# Nanobody variants against ribosomal protein bS6

The target was small ribosomal subunit protein bS6 from the Microgenomates group.

Target sequence: MINTFPFVMIITMRSYELTLILNAGLDKSSQEKVLTKIKKIIDDSGGKMGKVEEWGKRQLSYPIKKQKEGVYLLLTLELEGKEAKKIEEKLKLEESVLRHLLIRKE

Starting nanobody, numbered sequentially along the chain: QVQLQESGGGLVQAGGSLRLSCVASGRTLSYAEMVWFRQAPGKERKFVAAILVSEIDYAESVKGRFTISRDNAKNTVHLQMNSLKPEDTAVYYCHSHYPPSLDEYWGKGTQVTVSS

Modelled complex:
């Protein structure tokens, strides 16, 4: 009898926090469009975008993409670990996203 | 409470190099945005370089000459300054911002003087 040890690919979903700093010149309608686009990026990766906390417009410590203010948002996400870097790379391409910080929750 | 301590400043001739360090206590730096600012006498504090996880930014005046890096094991951020010019003379400040909590901290600064 040939003994086989099955190899199972385990897809592990992790909880993340995503802090976003958006262009402060966006009105609320434009901010919602940006969030919808971000949600699509997350959904296309097989992830799930959860709660969105709005922390409001704040002065930046230094200009980012020539902006002196930004709108701060905190999102909860569920992602496969391997998708986190890909999502970050896509976020870097978004003109309206001045900064992002993706932290895996413990 | 986070405390930041800069070191590595000093007097150097134009064209020379210095390496600044900023060591944090009280919180790990791995997810903090770490920023170097500099302030010449009588002038506004100006941005030099920033690092947040995988993103690095430089002021145009220092691109190609300065390199920011982070050593998470030592809870330390470095600024390698090469090809120094007299106009780089300033007090250099380490600044920490932790975006999820919006907390900000400043070091006391370290003097860099570049002689011609």
């Amino acid at each position: 009898m040939i003994n086989t040890f099955p190899f199972v690919m385990i897809i592990t979903m992790r909880s993340y926090e995503l802090t976003l700093i958006l262009n402060a010149g966006l009105d609320k309608s434009s901010q919602e469009k940006v969030l919808t686009k971000i949600k699509k990026i997350i959904d296309d990766s097989g992830g799930k975008m959860g709660k969105v906390e709005e922390w409001g417009k704040r002065q930046l410590s230094y200009p980012i993409k020539k902006q002196k203010e930004g709108v701060y948002l905190l999102l909860t996400l569920e992602l496969e670990g391997k998708e986190a870097k890909k999502i970050e790379e896509k976020l870097k391409l978004e003109e309206s996203v001045l900064r992002h910080l993706l932290i895996r929750k413990e | 409470q986070v405390q930041l301590q800069e070191s590595g400043g000093g007097l150097v001739q134009a064209g020379g190099s210095l390496r600044l360090s900023c060591v944090a206590s009280g919180r790990t730096l791995s997810y903090a945005e770490m920023v170097w600012f500099r302030q010449a006498p009588g002038k506004e504090r100006k941005f030099v370089a920033a690092i947040l996880v995988s993103e690095i930014d430089y002021a145009e005046s220092v691109k190609g000459r300065f390199t920011i890096s982070r050593d998470n094991a030592k809870n330390t951020v470095h600024l390698q300054m090469n090809s120094l010019k007299p106009e780089d003379t300033a007090v250099y400040y380490c600044h920490s911002h932790y975006p999820p909590s919006l907390d900000e901290y400043w070091g006391k600064g370290t003097q860099v003087t570049v002689s011609s």

All structures, and every verdict on whether a swap strengthened, weakened or preserved binding, came from computation rather than measurement.

## E55R

The E55R variant was predicted to bind more loosely than the starting design, which served as the first reference. In CDR2, Glu55 had rested against the target's Lys92 and formed a salt bridge with its Arg99. With arginine there, the complex could not be modelled reliably. Placing a positive charge beside these basic residues was plausibly costly in this background.

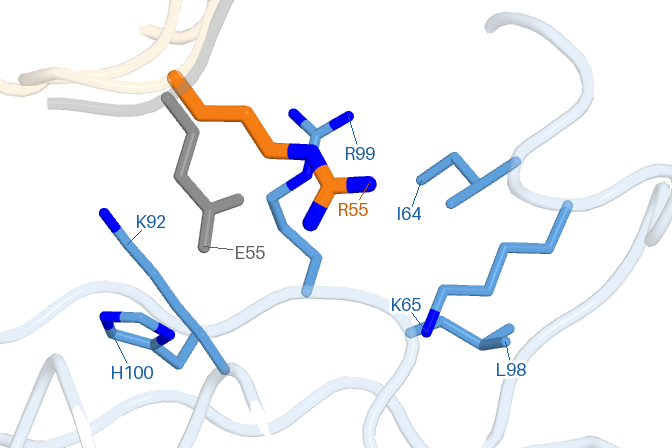
E55R near the target's Lys92, Arg99 and His100, with the old side chain gray, the new one orange and target residues blue. Dashes in these pictures mark polar contacts in a single prediction; the text counts only contacts that most of the models share.

## P99L

The modelled interaction benefited from P99L. In CDR3, Pro99 had touched the target's Leu101; leucine kept that contact and also reached Ile21. The longer side chain probably covered more of this hydrophobic strand surface. This variant became the reference.

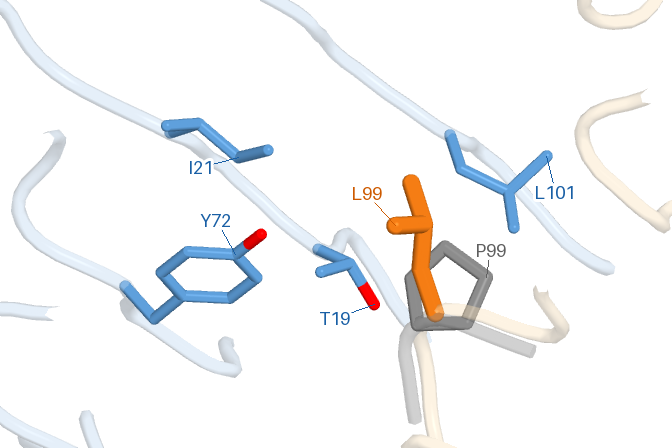
P99L with the target's Thr19, Ile21, Tyr72 and Leu101.

## L52V

For L52V, binding was expected to be weaker than the reference's. Leu52 in CDR2 had lain against the target's Leu101, whereas the shorter valine met Arg99 instead. Nearby polar contacts rearranged, and the binder's Tyr98 lost the target's Ile103. Leucine's reach and shape seemed to suit the site better, and it stayed.

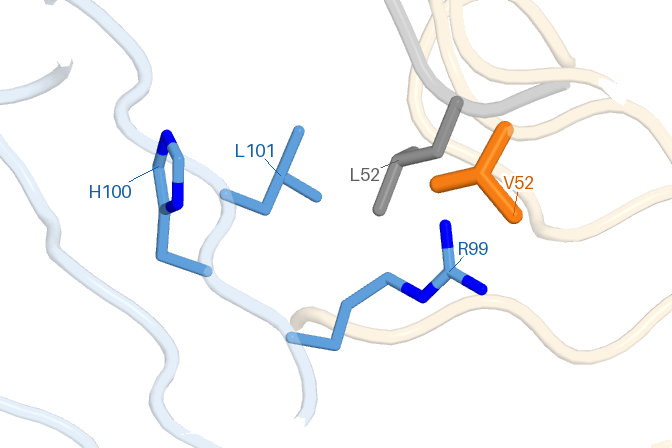
L52V with the target's Arg99, His100 and Leu101.

## P100R

P100R gave a better predicted binder than the reference. Pro100 in CDR3 had contacted the target's Leu101. Arginine extended to Trp55 and Leu74 and formed a salt bridge with Glu17, although the binder's Tyr98 lost Ile103. A long chain with a charged tip apparently suited this mix of hydrophobic and acidic residues. The swap was carried forward.

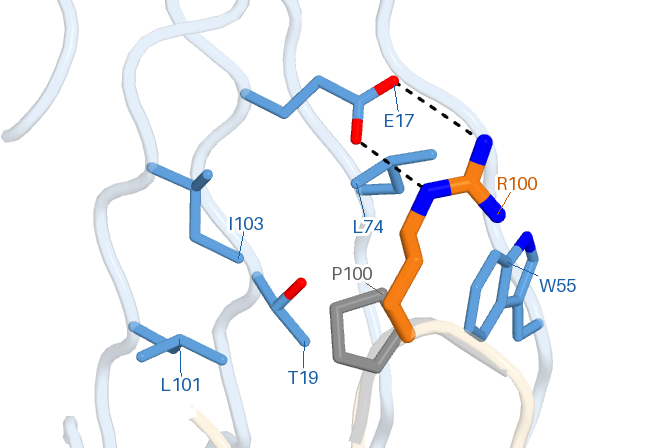
P100R with the target's Glu17, Trp55, Leu74 and Leu101.

## L52T

L52T severely compromised predicted affinity. Leu52 had only grazed the target's Arg99, His100 and Leu101, and threonine settled against Arg99. Elsewhere, the binder's Glu33 lost its packing with the target's Tyr62, and Leu99 lost Ile21. Leucine may therefore have supported the surrounding interface in a way that a short, polar residue could not. It was retained.

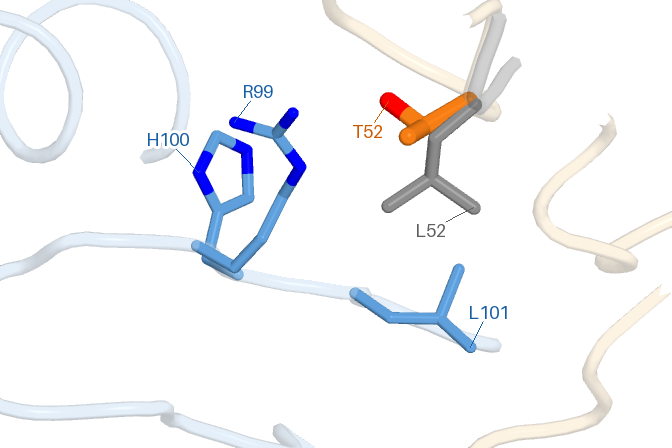
L52T with the target's Arg99, His100 and Leu101.

## E55G

E55G appeared to impair binding in the model. In the current reference, Glu55 leaned on the target's Lys92 and formed a salt bridge with it. Glycine made no lasting contact, and a new one between the binder's Ser54 and the target's His100 evidently did not compensate. The position seemed to need a side chain, and the reference stood.

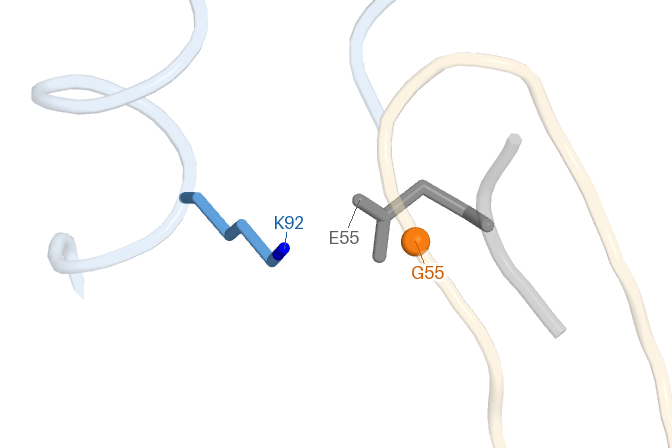
E55G with the target's Lys92.

## Y31N/L102G

The Y31N/L102G variant was predicted to be about on par with the reference. In CDR1, Tyr31 had contacted the target's Leu101 and Ile103, and asparagine kept only Ile103. In CDR3, glycine gave up the contacts that the binder's Leu102 had made with Arg58 and Tyr72.

Among other shifts, the binder's Glu33 and His97 gained hydrogen bonds to the target's Ser61. Either the lost contacts mattered little or such gains offset them. Neither swap was kept.

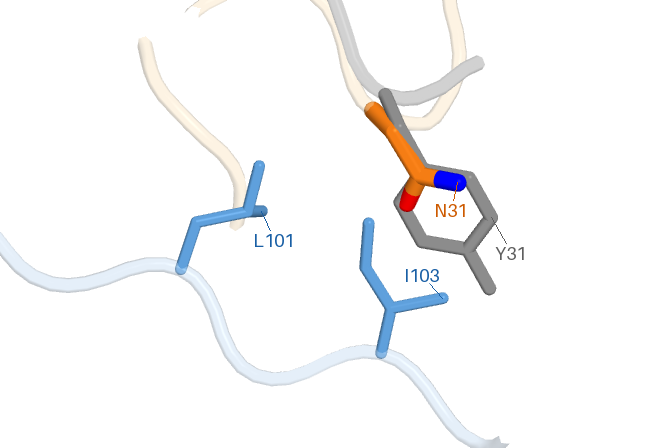
Y31N with the target's Leu101 and Ile103.

## T28S/E55R/H97K

The computed interaction benefited from T28S/E55R/H97K. Position 28 in CDR1 made no consistent target contact before or after. Lys97 in CDR3, like the histidine it replaced, only brushed the target's Ser61 and Tyr72, adding a faint contact with Gln59. Arg55 gave up the salt bridge to the target's Lys92 and lay against Arg99, despite their like charges. The binder's Glu33 lost Tyr62 and Arg99 but hydrogen-bonded to Ser61.

These contacts did not explain the gain, and no single swap could be credited. E55R alone had fared worse in the starting design, so context seemed to matter. All three swaps entered the reference.

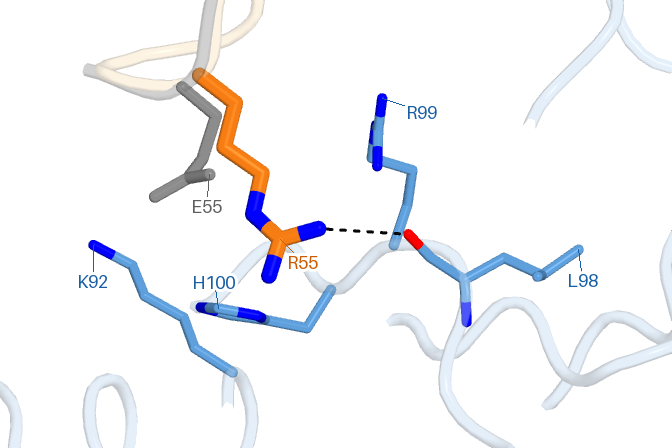
E55R with the target's Lys92, Leu98, Arg99 and His100.

## V53L

For V53L, binding was expected to be far weaker than the reference's. Val53 in CDR2 had just skimmed the target's Leu101, and leucine made fuller contact with it. That change did not account for the loss, but it showed that more hydrophobic contact need not mean a better design. Valine stayed.

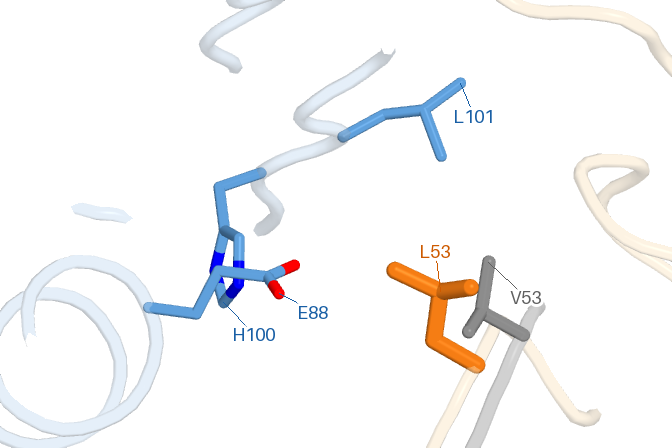
V53L with the target's Glu88, His100 and Leu101.

## Y31W/E33W/L52M

Y31W/E33W/L52M gave a much worse predicted binder than the reference. Trp31 kept the target's Ile103 but lost Leu101, which Met52 now contacted more fully than leucine had. In CDR1, Trp33 replaced glutamate's hydrogen bond to Ser61 with one to Tyr62 and pressed against Ile21, Tyr62, Ile64 and Arg99. The binder also shifted on the target, suggesting that the added bulk did not fit the earlier arrangement. Blame could not be assigned to one swap, and all were dropped.

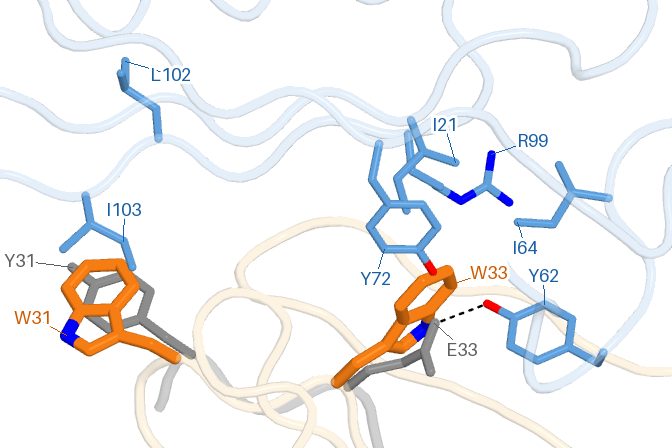
E33W and Y31W with the target's Ile21, Tyr62, Ile64, Arg99 and Ile103.

## S54W/L99Y/R100F

S54W/L99Y/R100F sharply reduced predicted affinity. The binder's Ser54 had been only marginally in touch with the target's Lys92, and Leu99 with the strand surface around Ile21. Arg100 had engaged Glu17, Trp55 and Leu74. With aromatic rings at all three positions, no dependable binding arrangement emerged. Crowding and loss of the Glu17 salt bridge were both possible causes. The reference was unchanged.

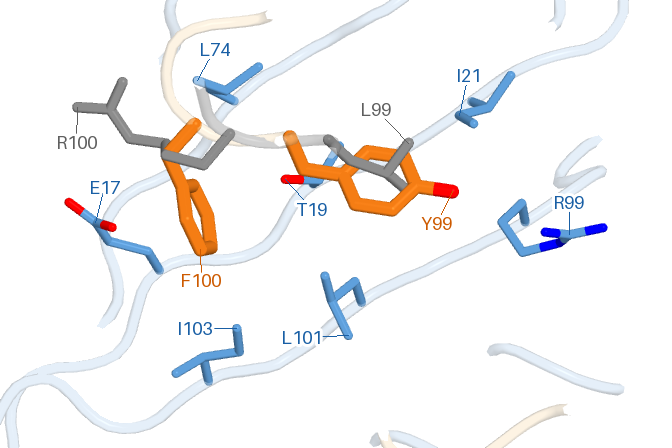
R100F and L99Y with the target's Glu17, Thr19, Ile21, Leu74 and Leu101.

## V53K/R55L

V53K/R55L appeared to improve binding in the model. Where valine had hardly reached the target, Lys53 lay along Leu101, formed a salt bridge with the helix residue Glu88 and hydrogen-bonded to the backbone of the target's Leu102. Leu55 removed the like-charge pairing with the target's Arg99 and nestled against Lys92, Arg99 and His100. The binder's Leu52 also closed up on Leu101.

Better charge matching was a reasonable explanation, though neither swap was tested alone. The pair joined the reference.

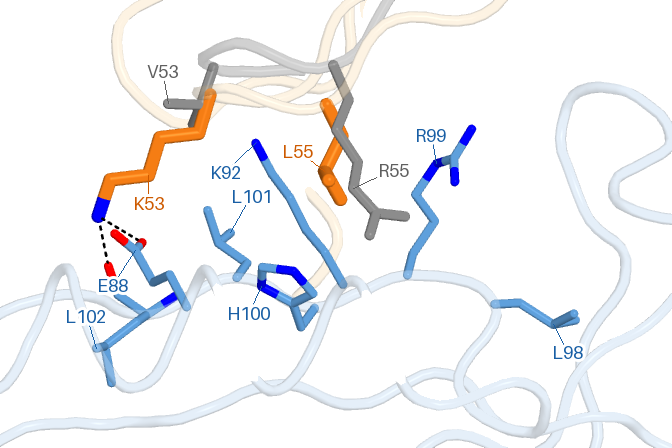
R55L and V53K with the target's Glu88, Lys92, Arg99, His100, Leu101 and Leu102.

## L55W/L102Y

The L55W/L102Y variant was predicted to bind about as tightly as the reference. Trp55 kept leucine's contacts with the target's Lys92, Arg99 and His100, and added hydrogen bonding to His100, including its backbone. The binder's Tyr102 preserved the contact with the target's Arg58 and hydrogen-bonded to it. These extra bonds brought no clear gain, perhaps because they merely replaced bonds to water. Both leucines stayed.

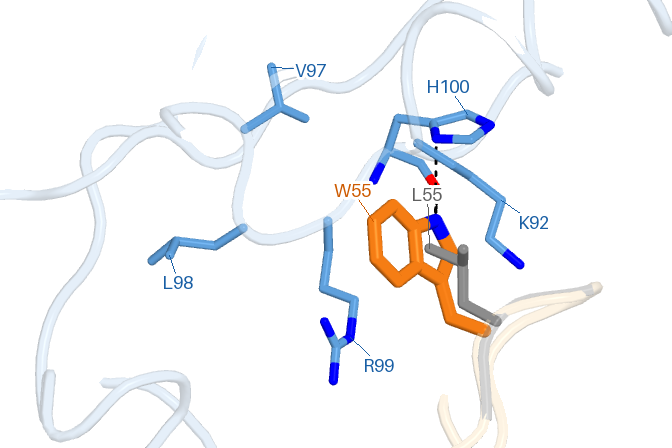
L55W with the target's Lys92, Arg99 and His100.

## L52N

The modelled interaction suffered greatly from L52N. Leu52 had sat against the target's Arg99 and Leu101, whereas asparagine only skirted Arg99 and His100. The binder's Leu55 also lost Lys92 and His100, and new polar contacts from Glu33 and Ser54 did not make up for it. As with threonine, a small polar residue seemed unable to support the neighboring contacts. Leucine remained.

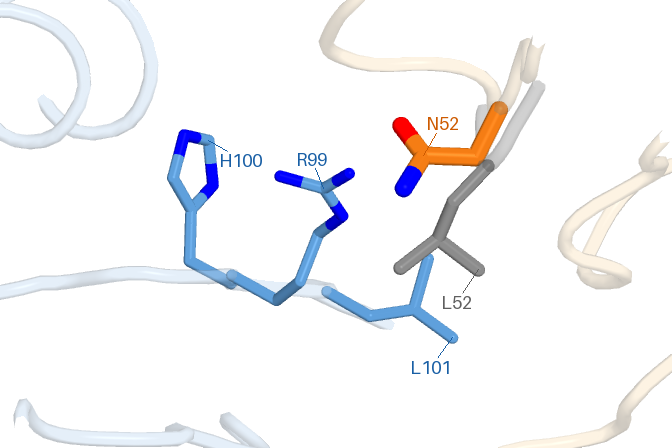
L52N with the target's Arg99, His100 and Leu101.

## E33R

For E33R, binding was expected to be much weaker than the reference's. The binder's Glu33 had hydrogen-bonded to Ser61 in a target loop, and with arginine the binder could not be placed with confidence. A longer, positive side chain may have fitted poorly between that loop and the target's Arg99. The swap was discarded.

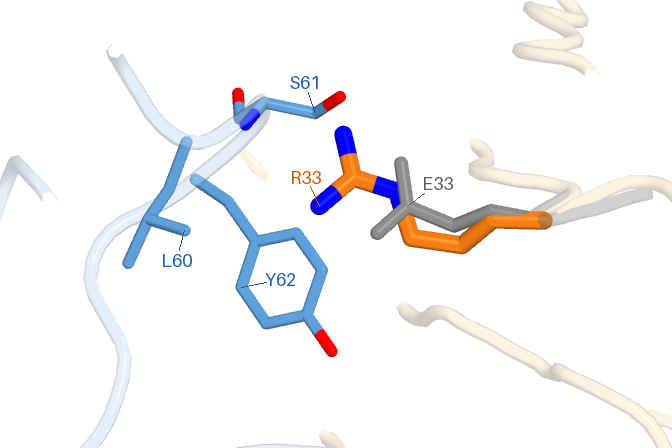
E33R, laid onto the earlier design's pose, with the target's Leu60, Ser61 and Tyr62.

## Y31P

Y31P gave about as good a predicted binder as the reference. The binder's Tyr31 had rested on the target's Leu101 and Ile103, which proline touched only lightly. Together with the earlier asparagine variant, this suggested that the ring contributed little. Tyrosine was kept.

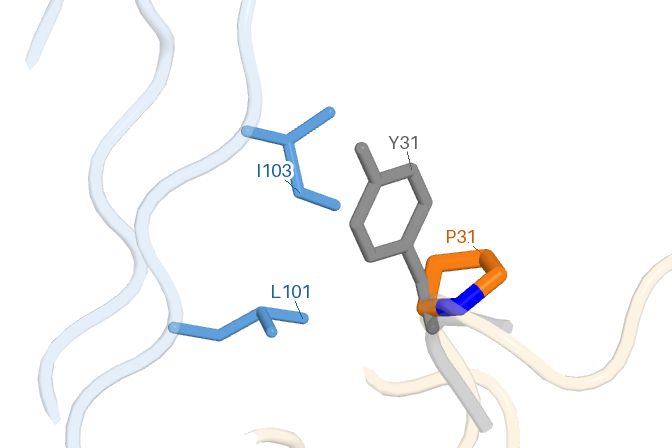
Y31P with the target's Leu101 and Ile103.

## The final design and what the predictions favored

The best design carried T28S/V53K/E55L/H97K/P99L/P100R. It had a confidently modelled interface and was predicted to bind far better than the starting nanobody.

Final sequence: QVQLQESGGGLVQAGGSLRLSCVASGRSLSYAEMVWFRQAPGKERKFVAAILKSLIDYAESVKGRFTISRDNAKNTVHLQMNSLKPEDTAVYYCHSKYLRSLDEYWGKGTQVTVSS

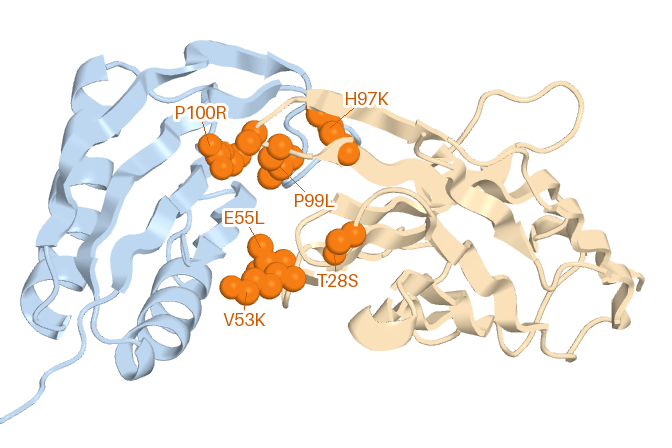
The whole final complex, with the target pale blue, the binder pale orange and side chains that differ from the start as orange spheres.

The predictions favored hydrophobic side chains over the target's strands, with long basic residues reaching nearby acids. In CDR3, this meant Leu99, finally against the target's Thr19 and Tyr72, and Arg100, paired with Glu17 beside Trp55. Each helped as a single swap. In CDR2, it meant Leu52 against the target's Arg99 and Leu101, together with Lys53 reaching Glu88 and Leu55 against Lys92, Arg99 and His100. The last two were supported only as a pair.

The target's loop was held by the binder's Glu33 at Ser61 and by Val35, Phe47, Ala50 and Asp57 around Tyr62, with Asp57 also forming a salt bridge to Arg99. Of these binder positions, only 33 was varied. Binder positions 31 and 102 appeared more tolerant.

The predictions argued against shorter or polar residues at binder position 52, leucine at 53, glycine at 55, arginine at 33, and crowding several new aromatic rings into the interface at once.